A minibinder against an I42 family protease inhibitor from Chishuiella

The target was a protease inhibitor I42 family protein from Chishuiella sp., of which the sequence shown may be a single domain.

Target sequence: MKKVLLTLGIGAMISSCATNQKNSNTINLDDVKTEKTIHLNNGEEVDFTITTNPTTGYDWTTTVPNDCNVAIVNEAITSDNKTGAIGAPSKKTYKIKANKNGECIIRFDYKRSWEDTVENTKQIKFIVK

Starting binder, 63 residues long: DNYDLDGIKVFVPPPIDKNGEERYIYIVMYKYKGKTILTPYPKKEAPTKEMLKKIIEEFKKRQ

This is the structural model for those sequences.
Amino acid sequence: MKKVLLTLGIGAMISSCATNQKNSNTINLDDVKTEKTIHLNNGEEVDFTITTNPTTGYDWTTTVPNDCNVAIVNEAITSDNKTGAIGAPSKKTYKIKANKNGECIIRFDYKRSWEDTVENTKQIKFIVK
Amino acid sequence: DNYDLDGIKVFVPPPIDKNGEERYIYIVMYKYKGKTILTPYPKKEAPTKEMLKKIIEEFKKRQ
Repeated sequence: MKKVLLTLGIGAMISSCATNQKNSNTINLDDVKTEKTIHLNNGEEVDFTITTNPTTGYDWTTTVPNDCNVAIVNEAITSDNKTGAIGAPSKKTYKIKANKNGECIIRFDYKRSWEDTVENTKQIKFIVK
Repeated sequence: DNYDLDGIKVFVPPPIDKNGEERYIYIVMYKYKGKTILTPYPKKEAPTKEMLKKIIEEFKKRQ
């Protein structure tokens, strides 16, 4: 009686710390044709991944409205070790943080920065509660 | 086009717009935790060694 209850109570508190779940909320924007709605808790972080090709001059640019309730807090472009040749596609990762309740739409435009033509556009609506 | 400073390489992608005018965008390529990181550098002049170190330091701070 006494020995079993103490062990379970302490172990349960320690095991309830799920600090390694950040990568479980990764969204591949390649699966989004034109638009997607994403629900976040206030203070939540989510990663987006998207294919880009900067060695050919193409990359994604973002348009974030003023007073948007989410922020892009980091972005990075990485290449696959096996396909690191010049001209090969790369992976862009965004880290998004929900800063307050509300809604915001962020637009992603795929283009060369020196050309006017946008080759692809995606809109992501964030709903934060 | 390429030079090496502690594994940092600079690459110039094809710099042609639809009017045939030259555009210069450098790609700074470096290793971090076993991955190749690509950072666009949209300037006509290539990044200096000091700017390359700054680019990598800023990336590391955000990680």

The site combined an exposed strand of the target, Ile77 to Ser79, with a short helical turn at Pro54 to Thr56 and a loop carrying Trp114. The binder's fourth strand paired with the target strand through backbone hydrogen bonds, from Thr36 to target Ser79 and from Leu38 to target Ile77. On its third strand, Ile25 lay against target Trp114 and Ile27 against target Pro54, while its helix reached target Asn74 and Ala76. All structures and outcomes described here were predicted by computation and assessed at the interface, not measured.

1. The first candidate, I16T+R23H, altered binder residues on the second and third strands that both grazed target Trp114. Scoring of the predicted complex placed it about level with the starting design, which was retained. His23 rested against Trp114 and Thr16 brushed target Arg112, apparently too modest a rearrangement to matter.

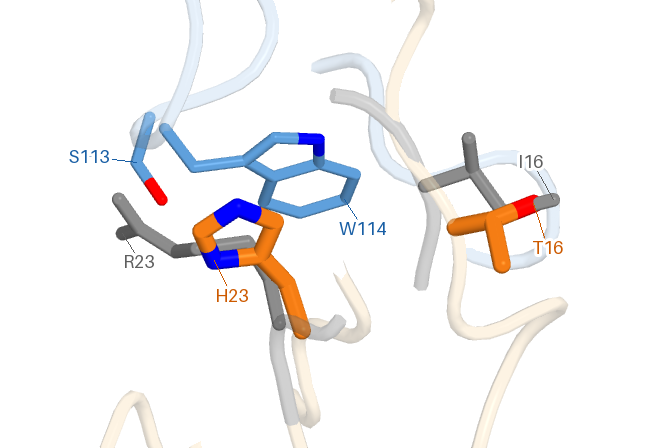
I16T+R23H beside target Ser113 and Trp114, with old side chains in gray, new ones in orange and target residues in blue. In every panel, a dashed line is a polar contact in that particular model; the text follows the consensus of the predictions, so the two can differ.

2. P15L+K31E replaced Pro15, which had no steady partner on the target, and Lys31, which just reached target Asn81. The predicted outcome for engagement was an improvement, and both changes were carried forward. In a shifted pose, Leu15 lay against target Trp114, Glu31 formed a salt bridge with target Lys82, and binder Ile25 gained contact with target Gly57. Either the added nonpolar surface or the complementary charge could have been responsible.

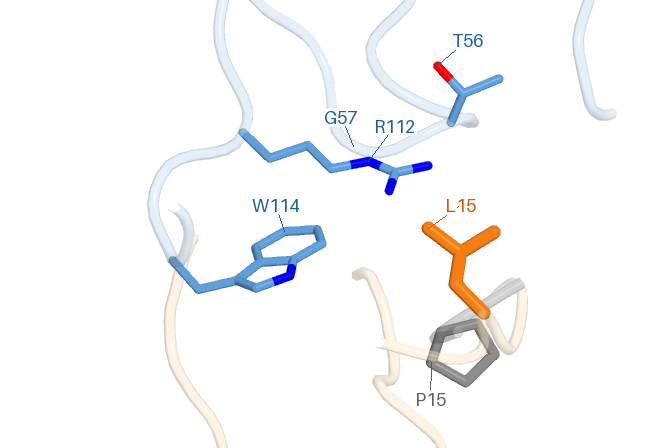
P15L near target Thr56, Gly57, Arg112 and Trp114, with the old binder laid onto the new pose.

3. I25L+G34A altered Ile25, seated against target Gly57 and Trp114, and Gly34, a loop residue then without steady target contact. The binder bearing them was predicted to engage far less tightly than the best design so far. No reliable pose emerged, so contacts could not explain the loss. Moving the side chain's branch point may have spoiled a close fit, or the loop may have needed glycine's flexibility.

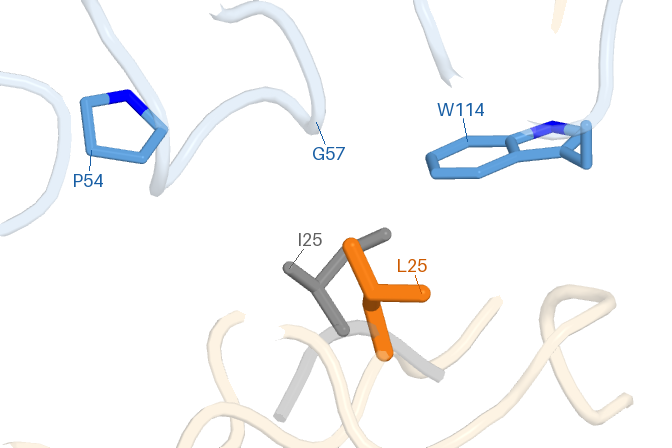
I25L with target Pro54, Gly57 and Trp114.

4. G34D+T36D placed aspartates at the same loop glycine and at Thr36, whose backbone bonded to target Ser79. By prediction, the pair likely made a looser binder, and it was set aside. Asp36 kept the backbone bond and Asp34 found no steady partner. The cost may have been conformational, since aspartate suits a strand less well than threonine and restricts a loop more than glycine.

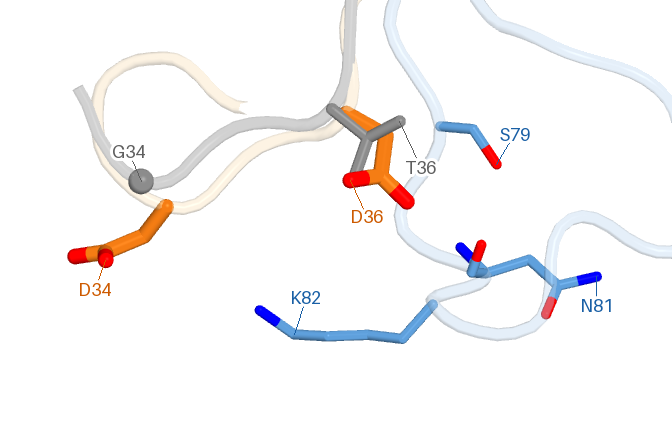
G34D+T36D near target Ser79, Asn81 and Lys82.

5. I27Y put an aromatic ring in place of the third-strand isoleucine that lay on target Pro54 and Thr55. Put simply, the modelled binder stuck far less tightly. Tyr27 kept only the Pro54 contact, and binder Ile25, Leu38 and Pro40 parted from target Gly57, Ser79 and Ile77, respectively. Despite some gains elsewhere, the ring was probably too bulky to let its neighbours settle.

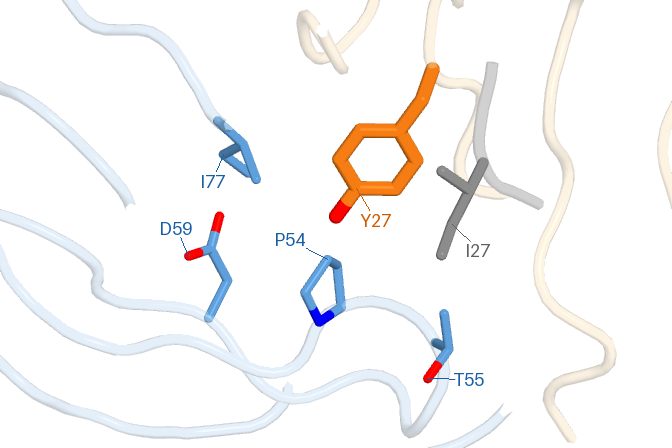
I27Y among target Pro54, Thr55, Asp59 and Ile77.

6. I27K+R62A changed the same isoleucine together with Arg62, a helix residue that lightly touched target Val73 and Asn74. Computed scoring placed the candidate far below the best design so far, and it could not be positioned with confidence. Burying a charge against target Pro54 was a plausible cause, although the effect of removing the arginine was not separated from it.

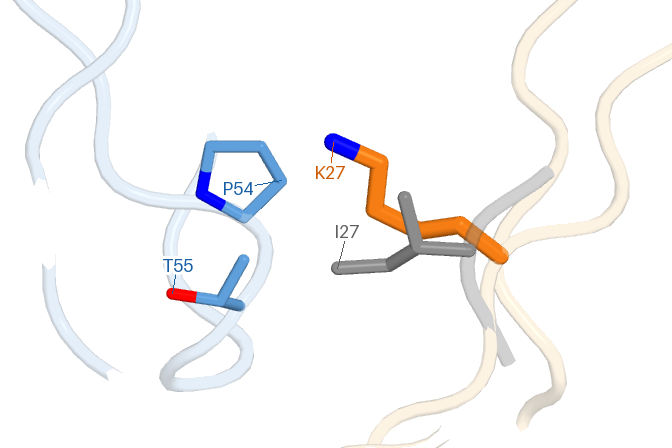
I27K beside target Pro54 and Thr55.

7. G34A+K35I altered the binder's loop glycine and the adjacent Lys35, which leaned on target Thr78. The predicted outcome was a large loss, with no dependable pose to interpret. Every candidate that replaced Gly34 had fared worse, suggesting that the turn into the fourth strand relied on glycine, but each had also carried another change.

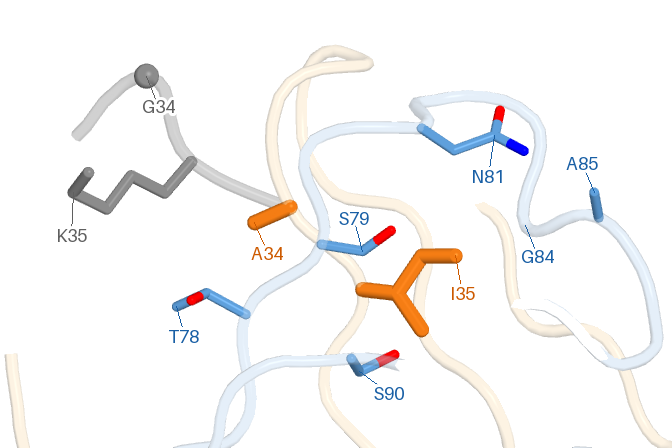
G34A+K35I laid onto the earlier design's pose, near target Thr78, Ser79, Asn81 and Ser90.

8. I25Q+P42L replaced the isoleucine on target Gly57 and Trp114 and a fourth-strand proline that skimmed target Ser113. The resulting binder was predicted to engage far less tightly. The pose shifted, both new side chains made only glancing contacts, and the binder's helix lost its hold on target Asn74 and Ala76. A polar amide was probably a poor substitute for isoleucine against tryptophan, though Leu42 may have contributed.

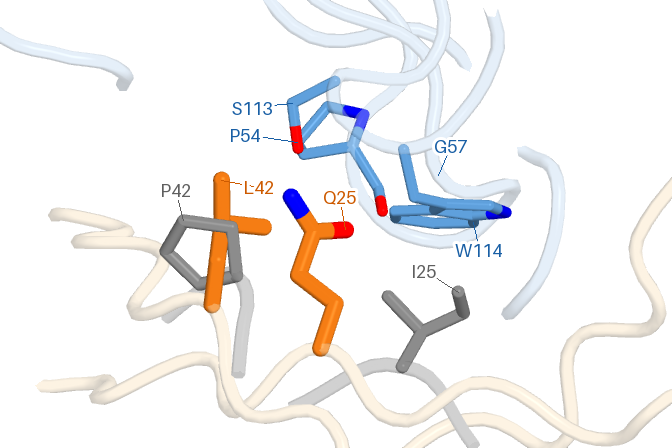
I25Q+P42L with target Pro54, Gly57, Ser113 and Trp114.

9. L38E introduced a charge at Leu38, which bonded to the backbone of target Ile77 and lay against that residue and Ser79. In the model, this likely left the binder neither tighter nor looser, and leucine stayed. Glu38 preserved the pairing and packing with Ile77 and added hydrogen bonds to target Ser79 and Ser90. These perhaps only repaid the cost of stripping water from the carboxylate.

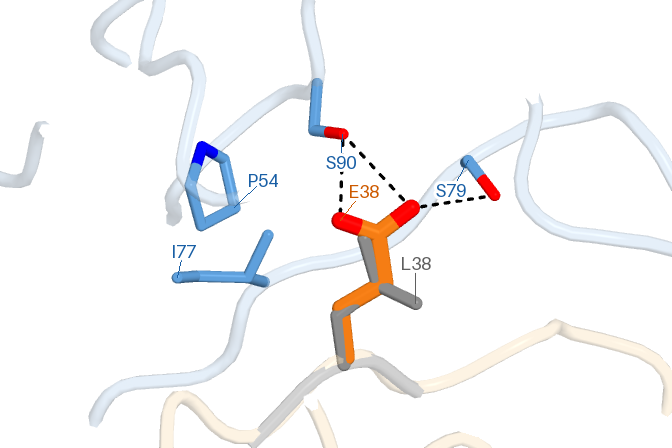
L38E among target Pro54, Ile77, Ser79 and Ser90.

10. P13R replaced a second-strand proline that rested on target Thr55 and Ile86. Put simply, the binder was predicted to stick more tightly, and the change was kept. Arg13 itself hardly reached Thr55, but the pose shifted and binder Asp17 came to lie against target Trp114 and hydrogen-bond to it, while some contacts elsewhere lapsed. The benefit may have come from freeing the strand of proline's constraint more than from arginine itself.

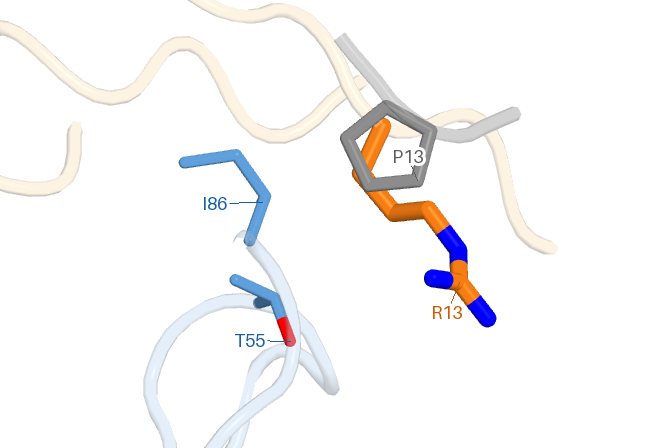
P13R beside target Thr55 and Ile86.

11. I25W+F59V enlarged the isoleucine facing target Gly57 and Trp114 and shrank Phe59, a helix residue by then without steady target contact. Scoring of the model placed it far below the best design so far. Trp25 kept both partners and bonded to the backbone of target Pro54, but the pose moved, and binder Asp17 and Lys18 lost their hydrogen bonds to target Trp114 and Glu115. The large ring may have displaced its neighbours, or Val59 may have weakened the binder's core.

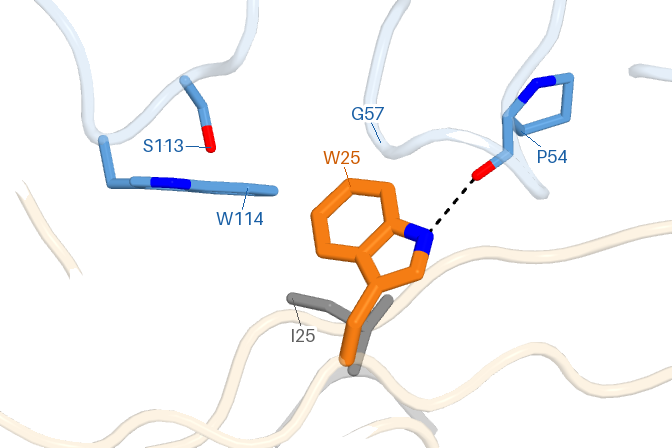
I25W near target Pro54, Gly57, Ser113 and Trp114, with the old binder laid onto the new pose.

12. I27V+I37V shortened Ile27, then resting on target Thr55, and Ile37, which grazed target Ile77 and Thr78. The computed outcome for engagement was essentially no change, and neither valine was adopted. Each kept its predecessor's contacts, suggesting that position 27 tolerated a slightly smaller side chain that remained branched and nonpolar.

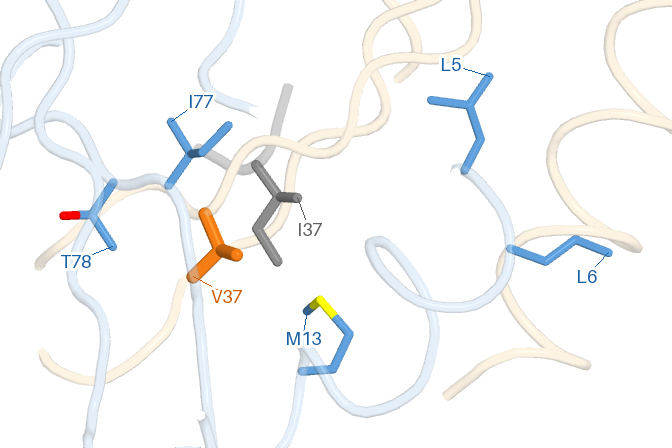
I37V with target Leu5, Leu6, Met13, Ile77 and Thr78.

13. D17N neutralized the aspartate that hydrogen-bonded to target Trp114 and sat near the like charge of target Glu115. The binder bearing it was expected to engage less tightly than the best design so far. Asn17 kept the bond and settled against Glu115, but binder Ile25 came away from target Gly57 and Trp114, and binder Lys18 no longer leaned on Glu115. The lost packing apparently outweighed any relief of repulsion.

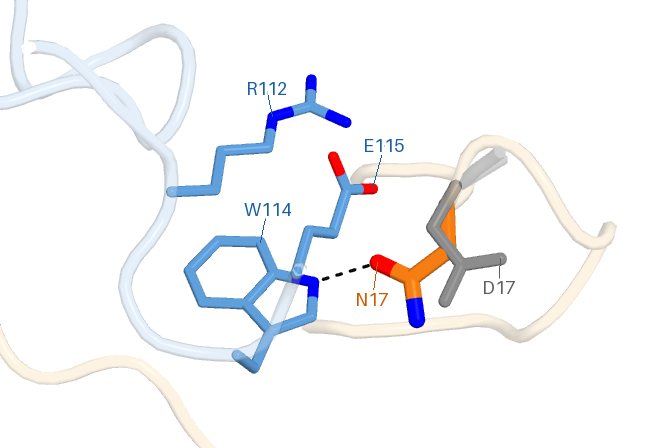
D17N beside target Arg112, Trp114 and Glu115.

14. R13N+M51L exchanged Arg13, in slight contact with target Thr55, and Met51, a helix residue with no steady target partner. By prediction, the pair likely made a tighter binder, and both were carried forward. Asn13 hydrogen-bonded to the backbone of Thr55, binder Ile25 reached the same residue, and binder Ile27 regained target Pro54. The short amide offered the readier explanation, but Leu51, still outside the interface, could have acted through the fold.

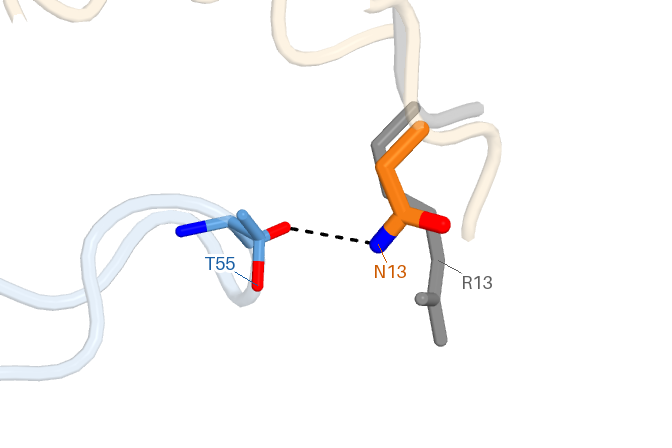
R13N beside target Thr55.

15. I37F+I56V changed Ile37, at the fringe of target Ile77 and Thr78, and Ile56, a helix residue without steady target contact. Put simply, the modelled binder stuck about as before, and the changes were not kept. Phe37 covered target Ala76 and Thr78 while binder Lys35 left Thr78, so one contact seems to have been traded for another.

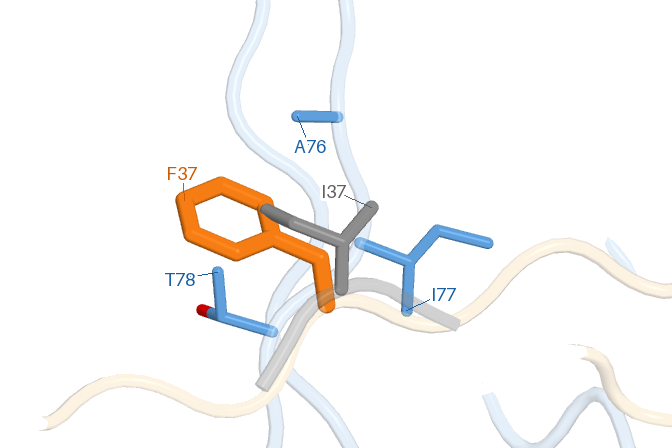
I37F with target Ala76, Ile77 and Thr78.

16. I37F+P40Y combined the same replacement of Ile37 with a change at Pro40, which sat against target Pro54. Computed scoring placed it about level with the best design so far, which stood. In a shifted pose, Tyr40 spanned target Pro54, Asp59 and Ile77 and hydrogen-bonded to Asp59. However, binder Ile27 left Pro54, and binder Phe11 and Met29 left target Ile86, probably offsetting the gains.

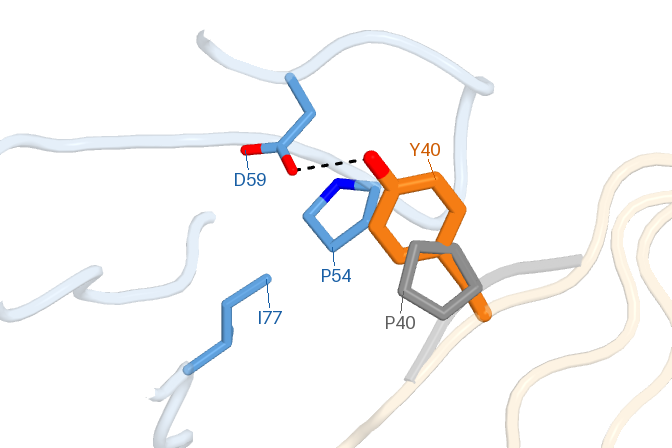
P40Y among target Pro54, Asp59 and Ile77.

17. L5I+P40Y again replaced the proline on target Pro54, now alongside Leu5, a first-strand residue with no steady target contact. The predicted outcome was no appreciable change, and the candidate was set aside. Ile5 stayed out of the interface, while Tyr40 made the same contacts with the same losses nearby. That recurrence pointed to the tyrosine as the source of the trade.

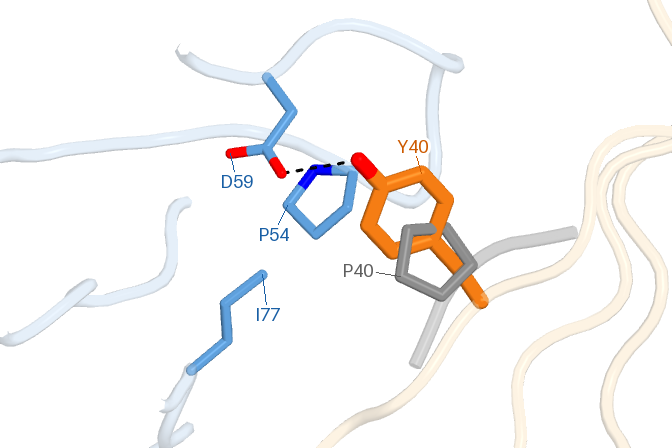
P40Y with target Pro54, Asp59 and Ile77.

18. L5I+I37F paired the changes at Leu5, off the interface, and Ile37, which brushed target Ile77 and Thr78. This binder was predicted to engage about as tightly as the best design so far, and did not replace it. Phe37 again lay on target Ala76 and Thr78, but binder Lys35 and Met29 lost target Thr78 and Ile86, apparently cancelling the benefit.

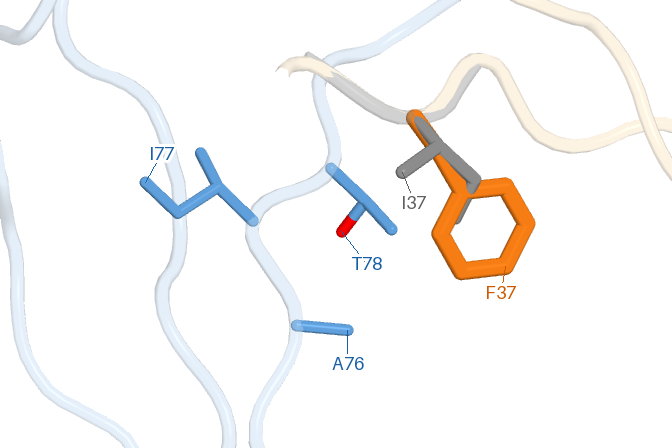
I37F beside target Ala76, Ile77 and Thr78.

The best design overall was candidate 14, which differed from the start by P13N+P15L+K31E+M51L. It was predicted to bind far better than the starting design, with a confidently modelled interface.

Final sequence: DNYDLDGIKVFVNPLIDKNGEERYIYIVMYEYKGKTILTPYPKKEAPTKELLKKIIEEFKKRQ

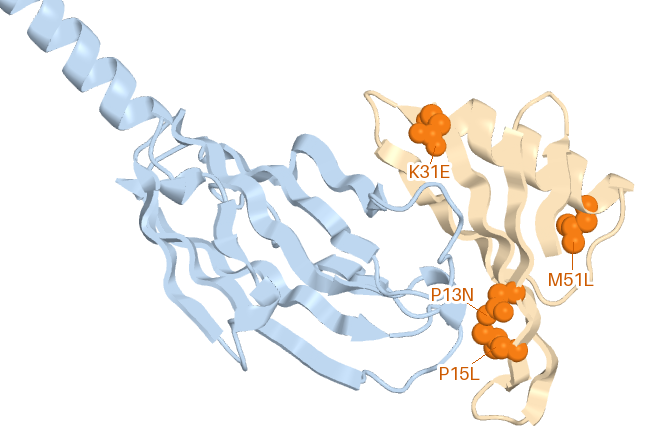
The whole final complex, with the target in pale blue, the binder in pale orange and side chains that differ from the start as orange spheres.

The predictions favored a binder that paired its backbone, at positions 36 and 38, with target Ser79 and Ile77, and set compact, branched nonpolar side chains against the surface formed by target Pro54, Thr55, Gly57 and Trp114. Isoleucine served best at binder position 25, isoleucine or valine suited 27, and 38 accepted leucine or glutamate. Around this centre, binder Asp17, Arg23 and Pro42 met target Trp114, with aspartate preferred to asparagine at 17. Binder Lys18 formed a salt bridge with target Glu119, and binder Phe11 and Met29 covered target Ile86.

Every predicted gain included a change at one of the second-strand positions 13 and 15, both originally proline. The favored arrangement had a short amide at 13, bonded to the backbone of target Thr55, and leucine at 15, finally resting on target Thr56. The contributions of binder Glu31 and Leu51 were never isolated, and the Glu31 salt bridge was absent from the final interface.

The predictions disfavored tyrosine at binder position 27 and, on the less certain evidence of paired changes, lysine there, aspartate at 36, and every tested replacement of Ile25 or Gly34. Aromatic rings at 37 and 40 made new contacts as others lapsed, and brought no predicted advantage.